Substitutions in an antibody Fv against an archaeal UPF0147 family protein

The target, a UPF0147 family protein from Archaea: MRMEVEEVIDALNELGEDSSVPKNVKRKISEMINNLKSDKDLSLKVNKSLSDLDDISNDVNIPTFVRTQIWGVASMLEKLE

The starting Fv, with heavy chain (HC) and light chain (LC) each numbered sequentially: VH: EVQLVESGGGLVQPGGSLRLSCAASEFTISNYDMSWVRQAPGKGLEWVSVIYLYDFIFYADSVKGRFTISRDSSKNTLYLQMNSLRAEDTAVYYCARLDKEILGWYWGQGTLVTVSS VL: DIQMTQPPSPLFASVGDRVTITCRASQSIFKFLAWYQQKPGKAPKLLIYKATNLESGVPSRFSGSGSETEFTLTISSLQPDDFATYYCQQVYASRLTFGQGTKVEIK

Modelled complex:
Amino acid sequence: MRMEVEEVIDALNELGEDSSVPKNVKRKISEMINNLKSDKDLSLKVNKSLSDLDDISNDVNIPTFVRTQIWGVASMLEKLE
Amino acid sequence: EVQLVESGGGLVQPGGSLRLSCAASEFTISNYDMSWVRQAPGKGLEWVSVIYLYDFIFYADSVKGRFTISRDSSKNTLYLQMNSLRAEDTAVYYCARLDKEILGWYWGQGTLVTVSS
Amino acid sequence: DIQMTQPPSPLFASVGDRVTITCRASQSIFKFLAWYQQKPGKAPKLLIYKATNLESGVPSRFSGSGSETEFTLTISSLQPDDFATYYCQQVYASRLTFGQGTKVEIK
């Protein structure tokens, strides 16, 4: 796992541990962390994670601070490559 | 035009309590992220509290434990209950509503709270 | 908390000047920054949202730039109506914080 991918995982862990984040969002975050830790190609992991973040934004009416932080993670992901 | 009207400000002694109200019209207050921001005389803007959708609530450290943000959907009103007031709490208190598309806040005209002996 | 820093106030300028006001965040807030204008006795008014987008009804002489930690509000040609105090606000984190404000005063 490269140090930059580790930074994304760290950000996701912090978001997932926030008691103010809805439980369905926490579950999705855990799935993304597991995917990012896998041995798959970086491009595949990044594209899957971006898709998952988009799904969170579309599937639930979430608090704005959660949405902005999810978009922040998406920005980090786009910079991995 | 902004459709937020703050009320409940006034003169209060240190250690006293006051409840501010922010009446919303033309929108349902429980569908929006709402906040309180204050400005002491001659000073800058200071965020006080925010209530996000699903009642996730945050406070500035300077007011935590003393102030409580809440809303009453039946009255379409946001509240700030202020207890254990101090001279440093003297300020104009603004209510604000977030526009979630642009991520910008729209403000009422404010209500003055003066904490003095 | 994310600290938002604006340079010391006031900033002296003349009508017609190009004015730049800076805002620095203590950590990346990506593009999630708003700029507000406040005149004495009035509520703050939204000028710029998401760092670079002009709010409806705001004159085109106002513009915003920057991302991550460094942001700038620019007034291309200062008008008499623009003498006011300007605040940046991060809208990224759950706890919302403002810069100290930059007062633009007549030189």
């Amino acid at each position: 796992m490269r140090m930059e991918v580790e930074e994304v995982i760290d950000a996701l862990n912090e978001l997932g541990e926030d008691s103010s984040v809805p439980k369905n969002v926490k579950r999705k975050i855990s799935e993304m962390i597991n995917n990012l830790k896998s041995d798959k190609d970086l491009s595949l992991k990044v594209n899957k994670s971006l898709s998952d973040l988009d799904d969170i934004s579309n599937d639930v009416n979430i608090p704005t601070f959660v949405r902005t932080q999810i978009w922040g993670v998406a920005s980090m992901l786009e910079k991995l490559e | 035009e902004v459709q937020l009207v703050e009320s409940g400000g006034g003169l209060v002694q240190p250690g006293g309590s006051l409840r501010l109200s922010c009446a919303a019209s033309e929108f349902t207050i429980s569908n929006y992220d709402m906040s309180w921001v204050r400005q002491a005389p001659g000073k800058g803007l200071e965020w006080v509290s925010v209530i996000y959708l699903y009642d996730f609530i945050f406070y500035a450290d300077s007011v935590k434990g003393r102030f409580t943000i809440s809303r009453d959907s039946s009255k379409n009103t946001l509240y700030l209950q202020m207890n254990s007031l101090r001279a440093e709490d003297t300020a104009v208190y603004y209510c604000a509503r977030l526009d979630k598309e642009i991520l910008g806040w729209y403000w009422g005209q404010g209500t003055l709270v003066t904490v003095s002996s | 908390d994310i600290q938002m820093t604006q340079p010391p106030s006031p900033l002296f300028a003349s009508v017609g000047d190009r004015v730049t006001i800076t805002c620095r965040a203590s950590q990346s807030i990506f593009k999630f920054l708003a700029w507000y204008q406040q005149k004495p006795g009035k509520a703050p008014k939204l000028l710029i949202y998401k760092a670079t987008n002009l709010e409806s009804g705001v004159p085109s002489r106002f513009s915003g730039s920057g991302s991550e930690t460094e942001f700038t509000l620019t007034i291309s040609s200062l008008q008499p109506d623009d003498f006011a105090t300007y605040y940046c606000q991060q809208v990224y984190a759950s706890r919302l914080t403002f810069g100290q404000g930059t007062k633009v005063e007549i030189k």

All structures and binding effects here are computed predictions, not laboratory measurements.

Round 1. LC F30, in CDR-L1, rests against helical target residues G72, S75 and M76. What does LC F30H do?

Prediction: Computed binding goes down. The variant cannot be placed reliably on the target, but histidine may be too polar for this patch.

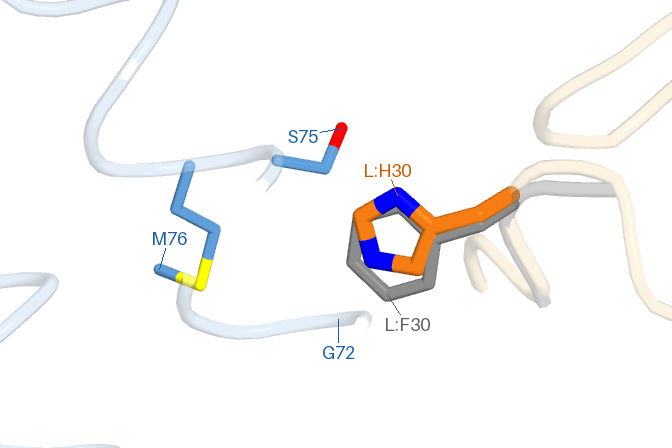
LC F30H, overlaid on the parent's pose near target G72, S75 and M76, with the old side chain gray, the new one orange and target residues blue. In every panel, a dashed line is a polar contact in that particular model; the description keeps to bonds found in a majority of the models.

Round 2. LC F30 covers target G72, S75 and M76, while LC F32 meets target T68 and W71. How does LC F30S/F32M fare?

Prediction: The calculation disfavors the pair. Its pose is uncertain. Removing both rings plausibly sacrifices nonpolar contact, though neither substitution can be blamed individually.

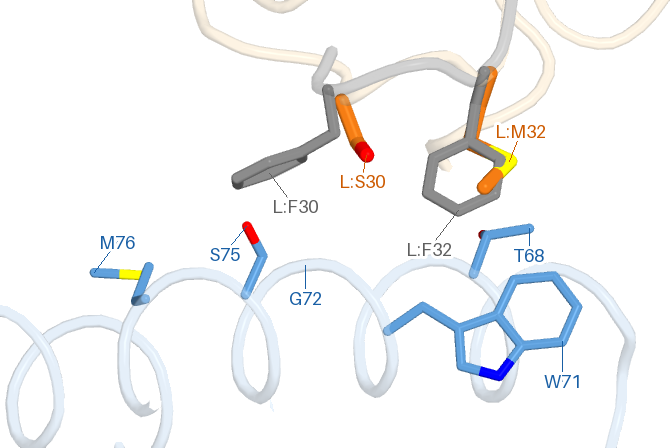
LC F30S/F32M with target T68, W71, G72, S75 and M76.

Round 3. HC Y54, in CDR-H2, lies against target loop residue N61 and hydrogen-bonds to its backbone. What follows from HC Y54E?

Prediction: Computed binding goes up, and this variant becomes the parent for subsequent substitutions. Glutamate only grazes target N61, while LC K31 gains contact with target W71. Shedding the bulky ring may let the Fv settle better elsewhere.

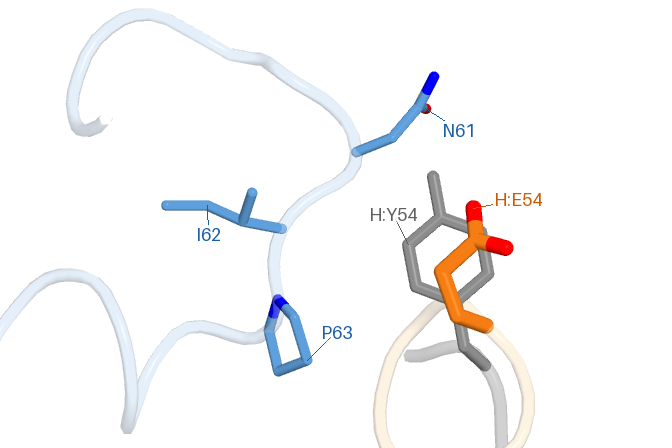
HC Y54E beside target N61, I62 and P63.

Round 4. HC Y52, in CDR-H2, sits against target P63 and F65. What is the effect of HC Y52K?

Prediction: Computed binding drops sharply. No dependable pose emerges. Proline and phenylalanine pair well with aromatic rings, so a flexible, charged lysine is probably a poor replacement.

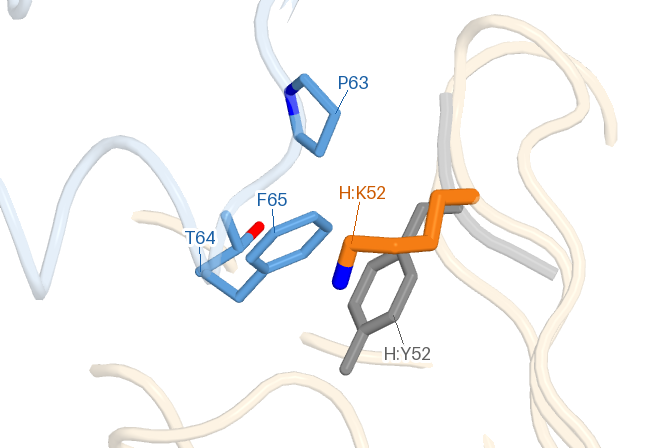
HC Y52K, overlaid on the parent's pose near target P63, T64 and F65.

Round 5. LC S94, in CDR-L3, touches target F65. What happens with LC S94I?

Prediction: This substitution is disfavored by the calculation. Isoleucine still touches target F65, but HC F58 no longer does. A branched hydrophobic side chain may disturb the packing around that target ring.

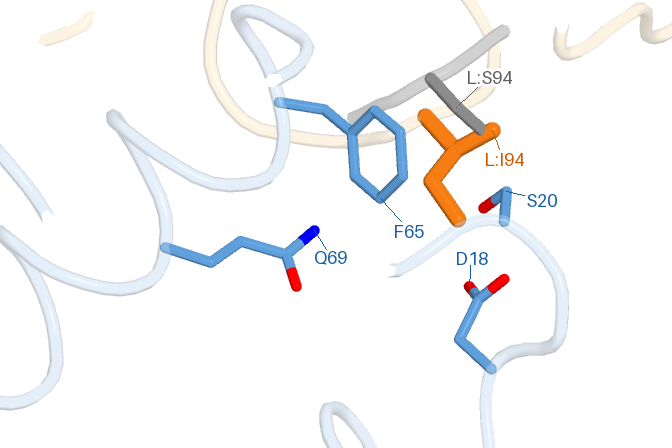
LC S94I with target D18, S20, F65 and Q69.

Round 6. HC F56, in CDR-H2, contacts target loop residues S20 and P63. How does HC F56V compare?

Prediction: The calculation favors it, and it joins HC Y54E in the parent. Valine contacts target P63 and F65, suggesting that a compact hydrophobic group fits this nonpolar patch more comfortably.

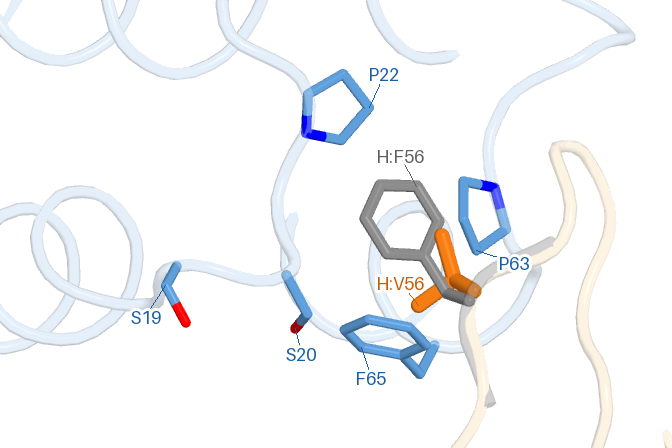
HC F56V near target S20, P63 and F65.

Round 7. In CDR-H2, HC L53 leans on target N61, which HC E54 just brushes. What does HC L53G/E54R do?

Prediction: Computed binding goes down steeply. The Fv adopts another pose, with HC G53 skimming target W71. HC R54 forms salt bridges to target D54 and E78 and contacts target W71 and A74. These new interactions apparently cannot replace the parent's arrangement.

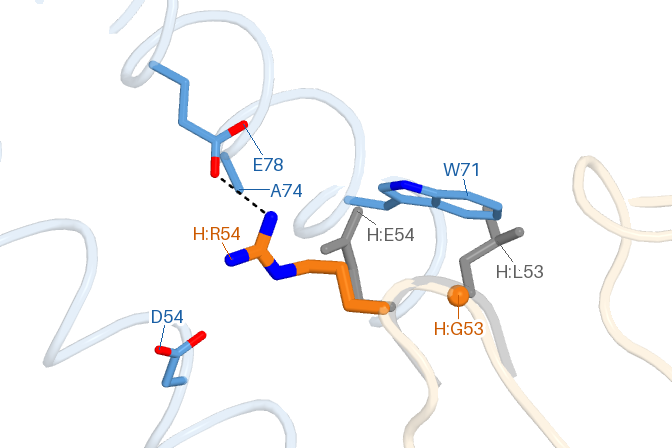
HC L53G/E54R near target D54, W71, A74 and E78, with the parent overlaid on the new pose.

Round 8. LC Y92, in CDR-L3, lies along target T68 and Q69, with a backbone hydrogen bond to that threonine. What comes of LC Y92T?

Prediction: Computed binding falls. The hydrogen bond survives, but the packing disappears, and HC V56 loses target P63. Threonine seems too short to cover the helix as the ring does.

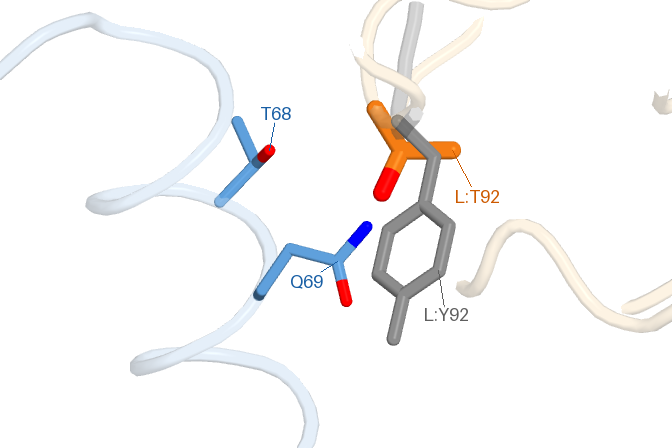
LC Y92T beside target T68 and Q69.

Round 9. HC E101, in CDR-H3, has no consistent target contact. How does HC E101D fare?

Prediction: Computed binding is essentially unchanged, and the parent stays. Aspartate also finds no lasting partner, which probably explains why shortening the acid matters so little.

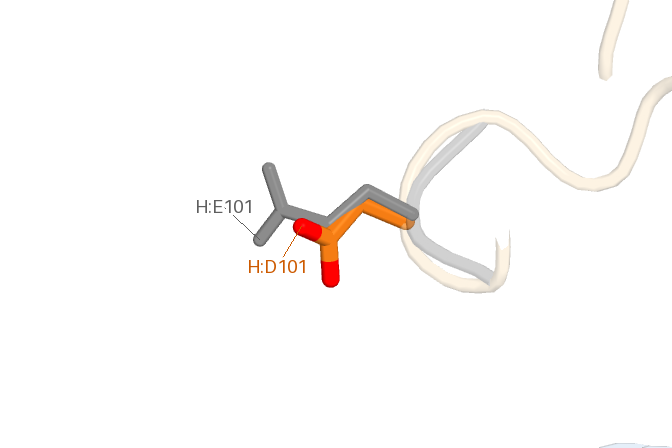
HC E101D, with no target residue close enough to draw.

Round 10. HC L103, in CDR-H3, touches target T68. What is the effect of HC L103W?

Prediction: The calculation disfavors it. Tryptophan spreads across target T64, R67 and T68, so lost contact does not explain the result. Its bulk may be awkward to accommodate.

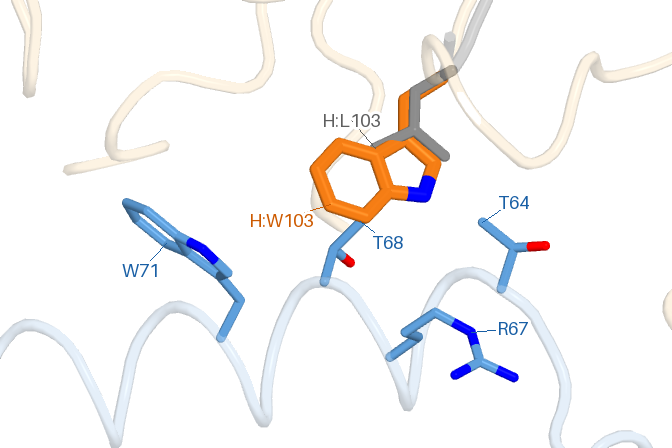
HC L103W with target T64, R67, T68 and W71.

Round 11. HC D33, in CDR-H1, hydrogen-bonds to both the backbone and side chain of target T64. What happens with HC D33H?

Prediction: There is a large fall in computed binding. Histidine hardly reaches target T64, and the pose shifts, separating HC V56 from target F65 and HC L103 from target T68. The aspartate's hydrogen bonds likely anchor the Fv at the start of this helix.

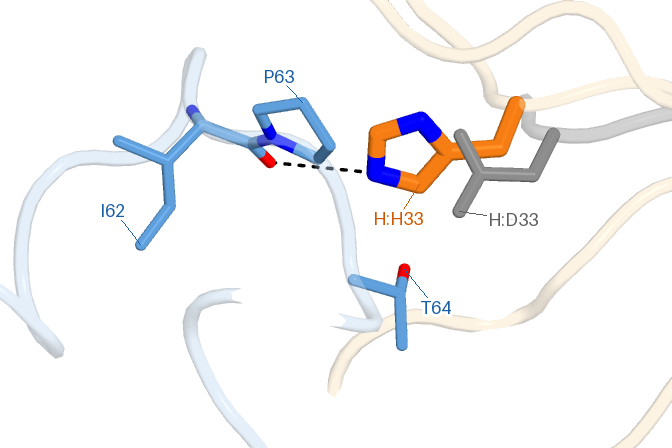
HC D33H near target I62, P63 and T64.

Round 12. HC E54 makes only glancing contact with target N61. What does HC E54T do?

Prediction: Computed binding holds about level, and the parent keeps glutamate. Threonine brushes target N61 and P63. HC V56 loses target P63 and F65, and HC F58 loses target S20, so the contacts alone do not explain the tie. Negative charge appears dispensable here.

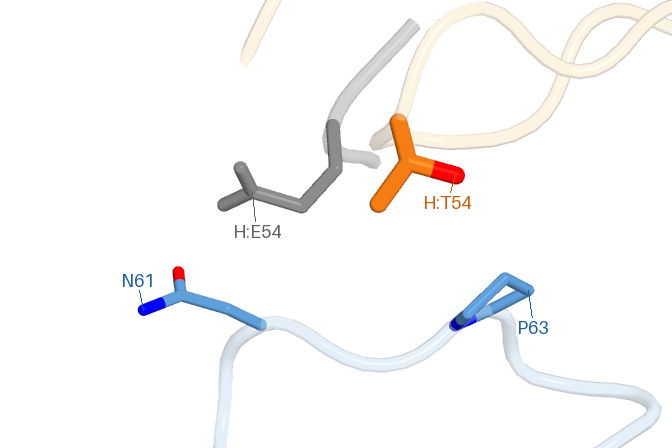
HC E54T beside target N61 and P63.

Round 13. Starting again from HC E54, at the edge of target N61, how does HC E54K compare?

Prediction: Computed binding goes down. Lysine lies against target W71 in a different pose. As arginine also accompanies a changed pose in round 7, a long, positive side chain here may destabilize the parent's arrangement.

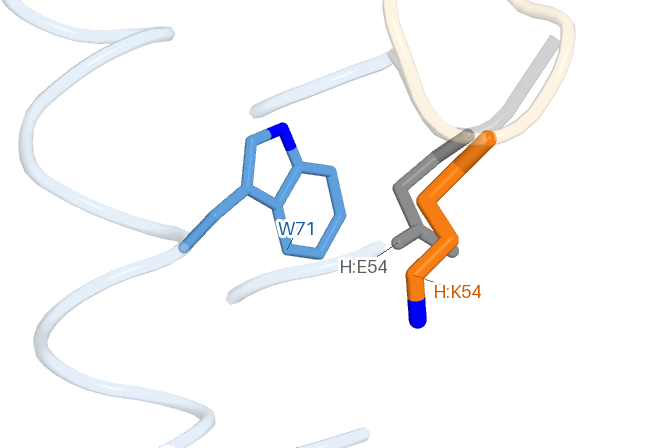
HC E54K near target W71, with the parent overlaid on the new pose.

Round 14. HC D33 holds target T64 through hydrogen bonds. What follows from HC D33N?

Prediction: The calculation strongly disfavors it. The pose changes, leaving asparagine in faint contact with target T68. Since the size is nearly the same, the charged carboxylate, a strong hydrogen-bond acceptor, is probably what matters.

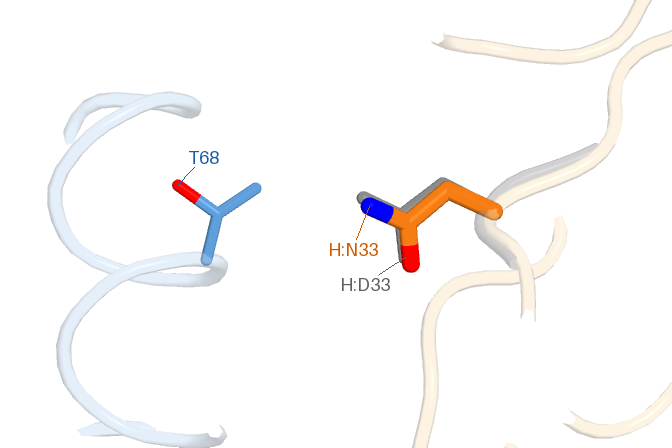
HC D33N near target T68, with the parent overlaid on the new pose.

Round 15. LC F30 contacts target G72, S75 and M76, and LC Y92 contacts target T68 and Q69. How does LC F30Y/Y92T fare?

Prediction: Computed binding goes far down. LC Y30 touches only target G72, LC T92 keeps only its backbone hydrogen bond to target T68, and HC V56 loses target F65. LC Y92T alone costs less, suggesting that the added hydroxyl at LC 30 compounds the loss.

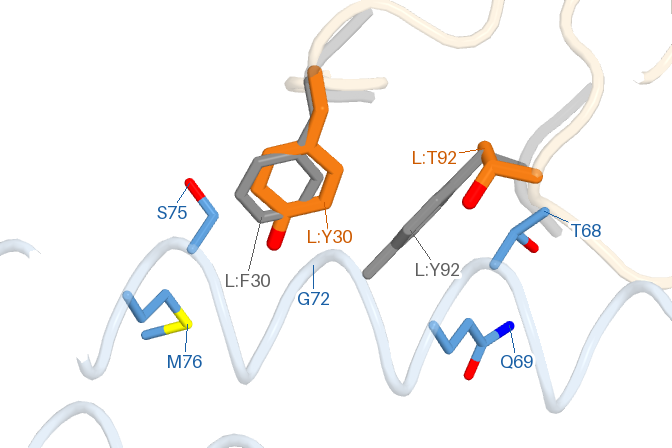
LC F30Y/Y92T with target T68, Q69, G72, S75 and M76.

Round 16. LC F32 meets target T68 and W71, while LC Y92 meets target T68 and Q69. What comes of LC F32M/Y92F?

Prediction: The calculation finds little difference, so the parent is retained. Both replacements preserve their contacts, including the backbone hydrogen bond, while HC K100 approaches the similarly charged target R67. In this pairing, the tyrosine hydroxyl seems unnecessary and methionine an adequate stand-in for a ring.

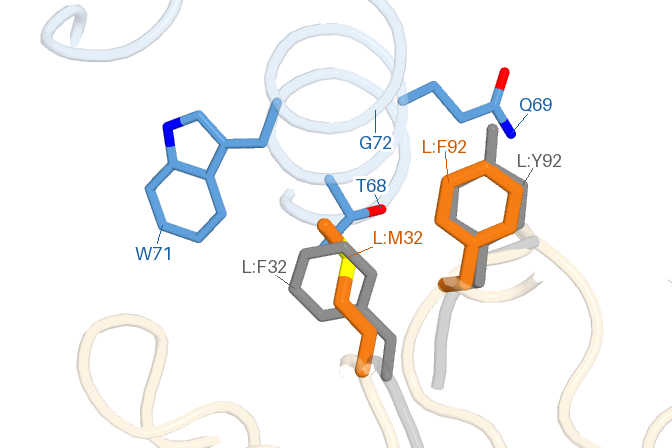
LC F32M/Y92F with target T68, Q69, W71 and G72.

Round 17. LC F30 rests on target G72, S75 and M76, and LC S94 on target F65. What does LC F30W/S94K do?

Prediction: Computed binding rises, and both substitutions enter the parent. Tryptophan keeps the old contacts and adds target W71. Lysine touches target F65 and forms a salt bridge with target D18, while HC L103 loses target T68. Broader helix coverage and charge pairing may both help, but their shares cannot be separated.

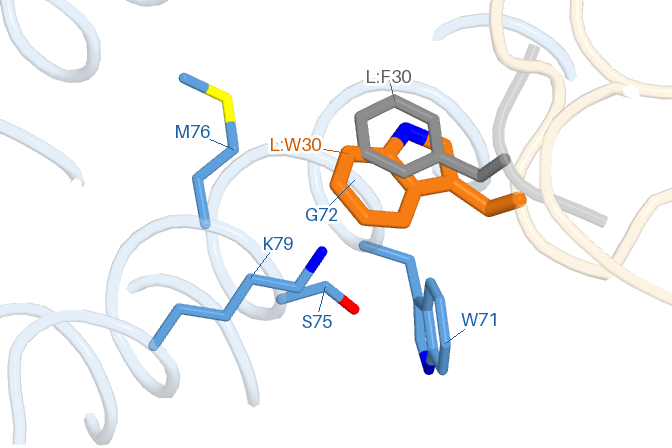
LC F30W with target W71, G72, S75, M76 and K79.

Round 18. LC K94 pairs with target D18 and lies against target F65. What happens with LC K94V?

Prediction: It is heavily disfavored by the calculation. Valine still touches target F65, but the salt bridge is gone. HC F58 also loses target F65, as with isoleucine in round 5, so both lost charge and added branching may contribute.

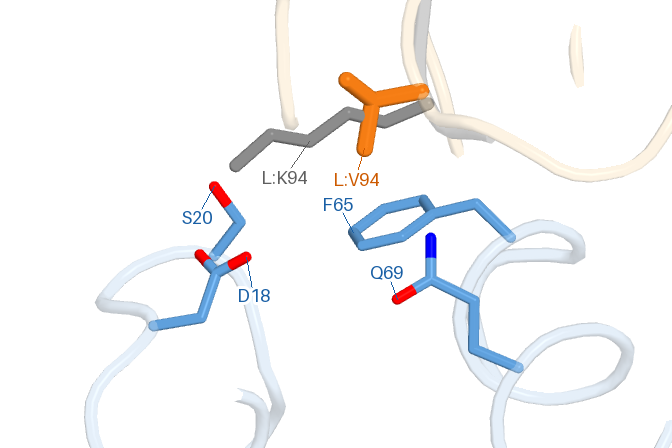
LC K94V with target D18, S20, F65 and Q69.

The best design overall comes from round 17. It carries HC Y54E/F56V and LC F30W/S94K, with computed binding far above the start and a confidently modelled interface.

Its sequence: VH: EVQLVESGGGLVQPGGSLRLSCAASEFTISNYDMSWVRQAPGKGLEWVSVIYLEDVIFYADSVKGRFTISRDSSKNTLYLQMNSLRAEDTAVYYCARLDKEILGWYWGQGTLVTVSS VL: DIQMTQPPSPLFASVGDRVTITCRASQSIWKFLAWYQQKPGKAPKLLIYKATNLESGVPSRFSGSGSETEFTLTISSLQPDDFATYYCQQVYAKRLTFGQGTKVEIK

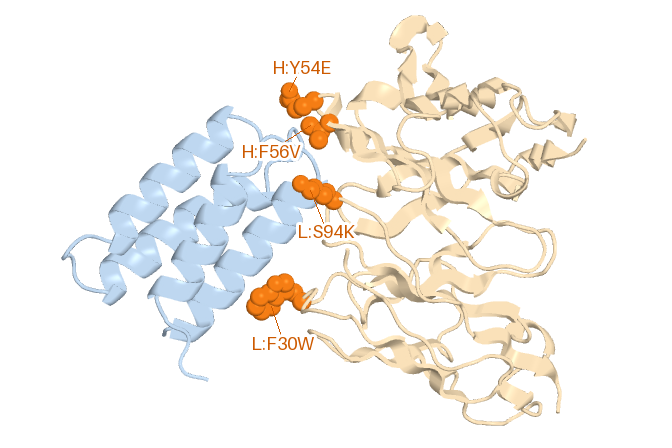
The final complex, with the target pale blue, the binder pale orange and side chains that differ from the start as orange spheres.

The predictions favor a binder that anchors target T64 with an aspartate at HC 33 and surrounds target P63 and F65 with an aromatic ring at HC 52, a compact hydrophobic residue at HC 56 and undisturbed packing from HC F58. Along the target helix, they favor a large, mostly nonpolar ring at LC 30, a substantial hydrophobic side chain at LC 32 and an aromatic one at LC 92. Lysine at LC 94 complements target D18, while glutamate or threonine suits HC 54.

They argue against replacing HC D33, even with asparagine, placing positive charge at HC 52 or HC 54, or enlarging HC L103 to tryptophan. On the light chain, they disfavor more polar replacements for phenylalanine at LC 30, loss of the ring at LC 92 and branched hydrophobic residues at LC 94.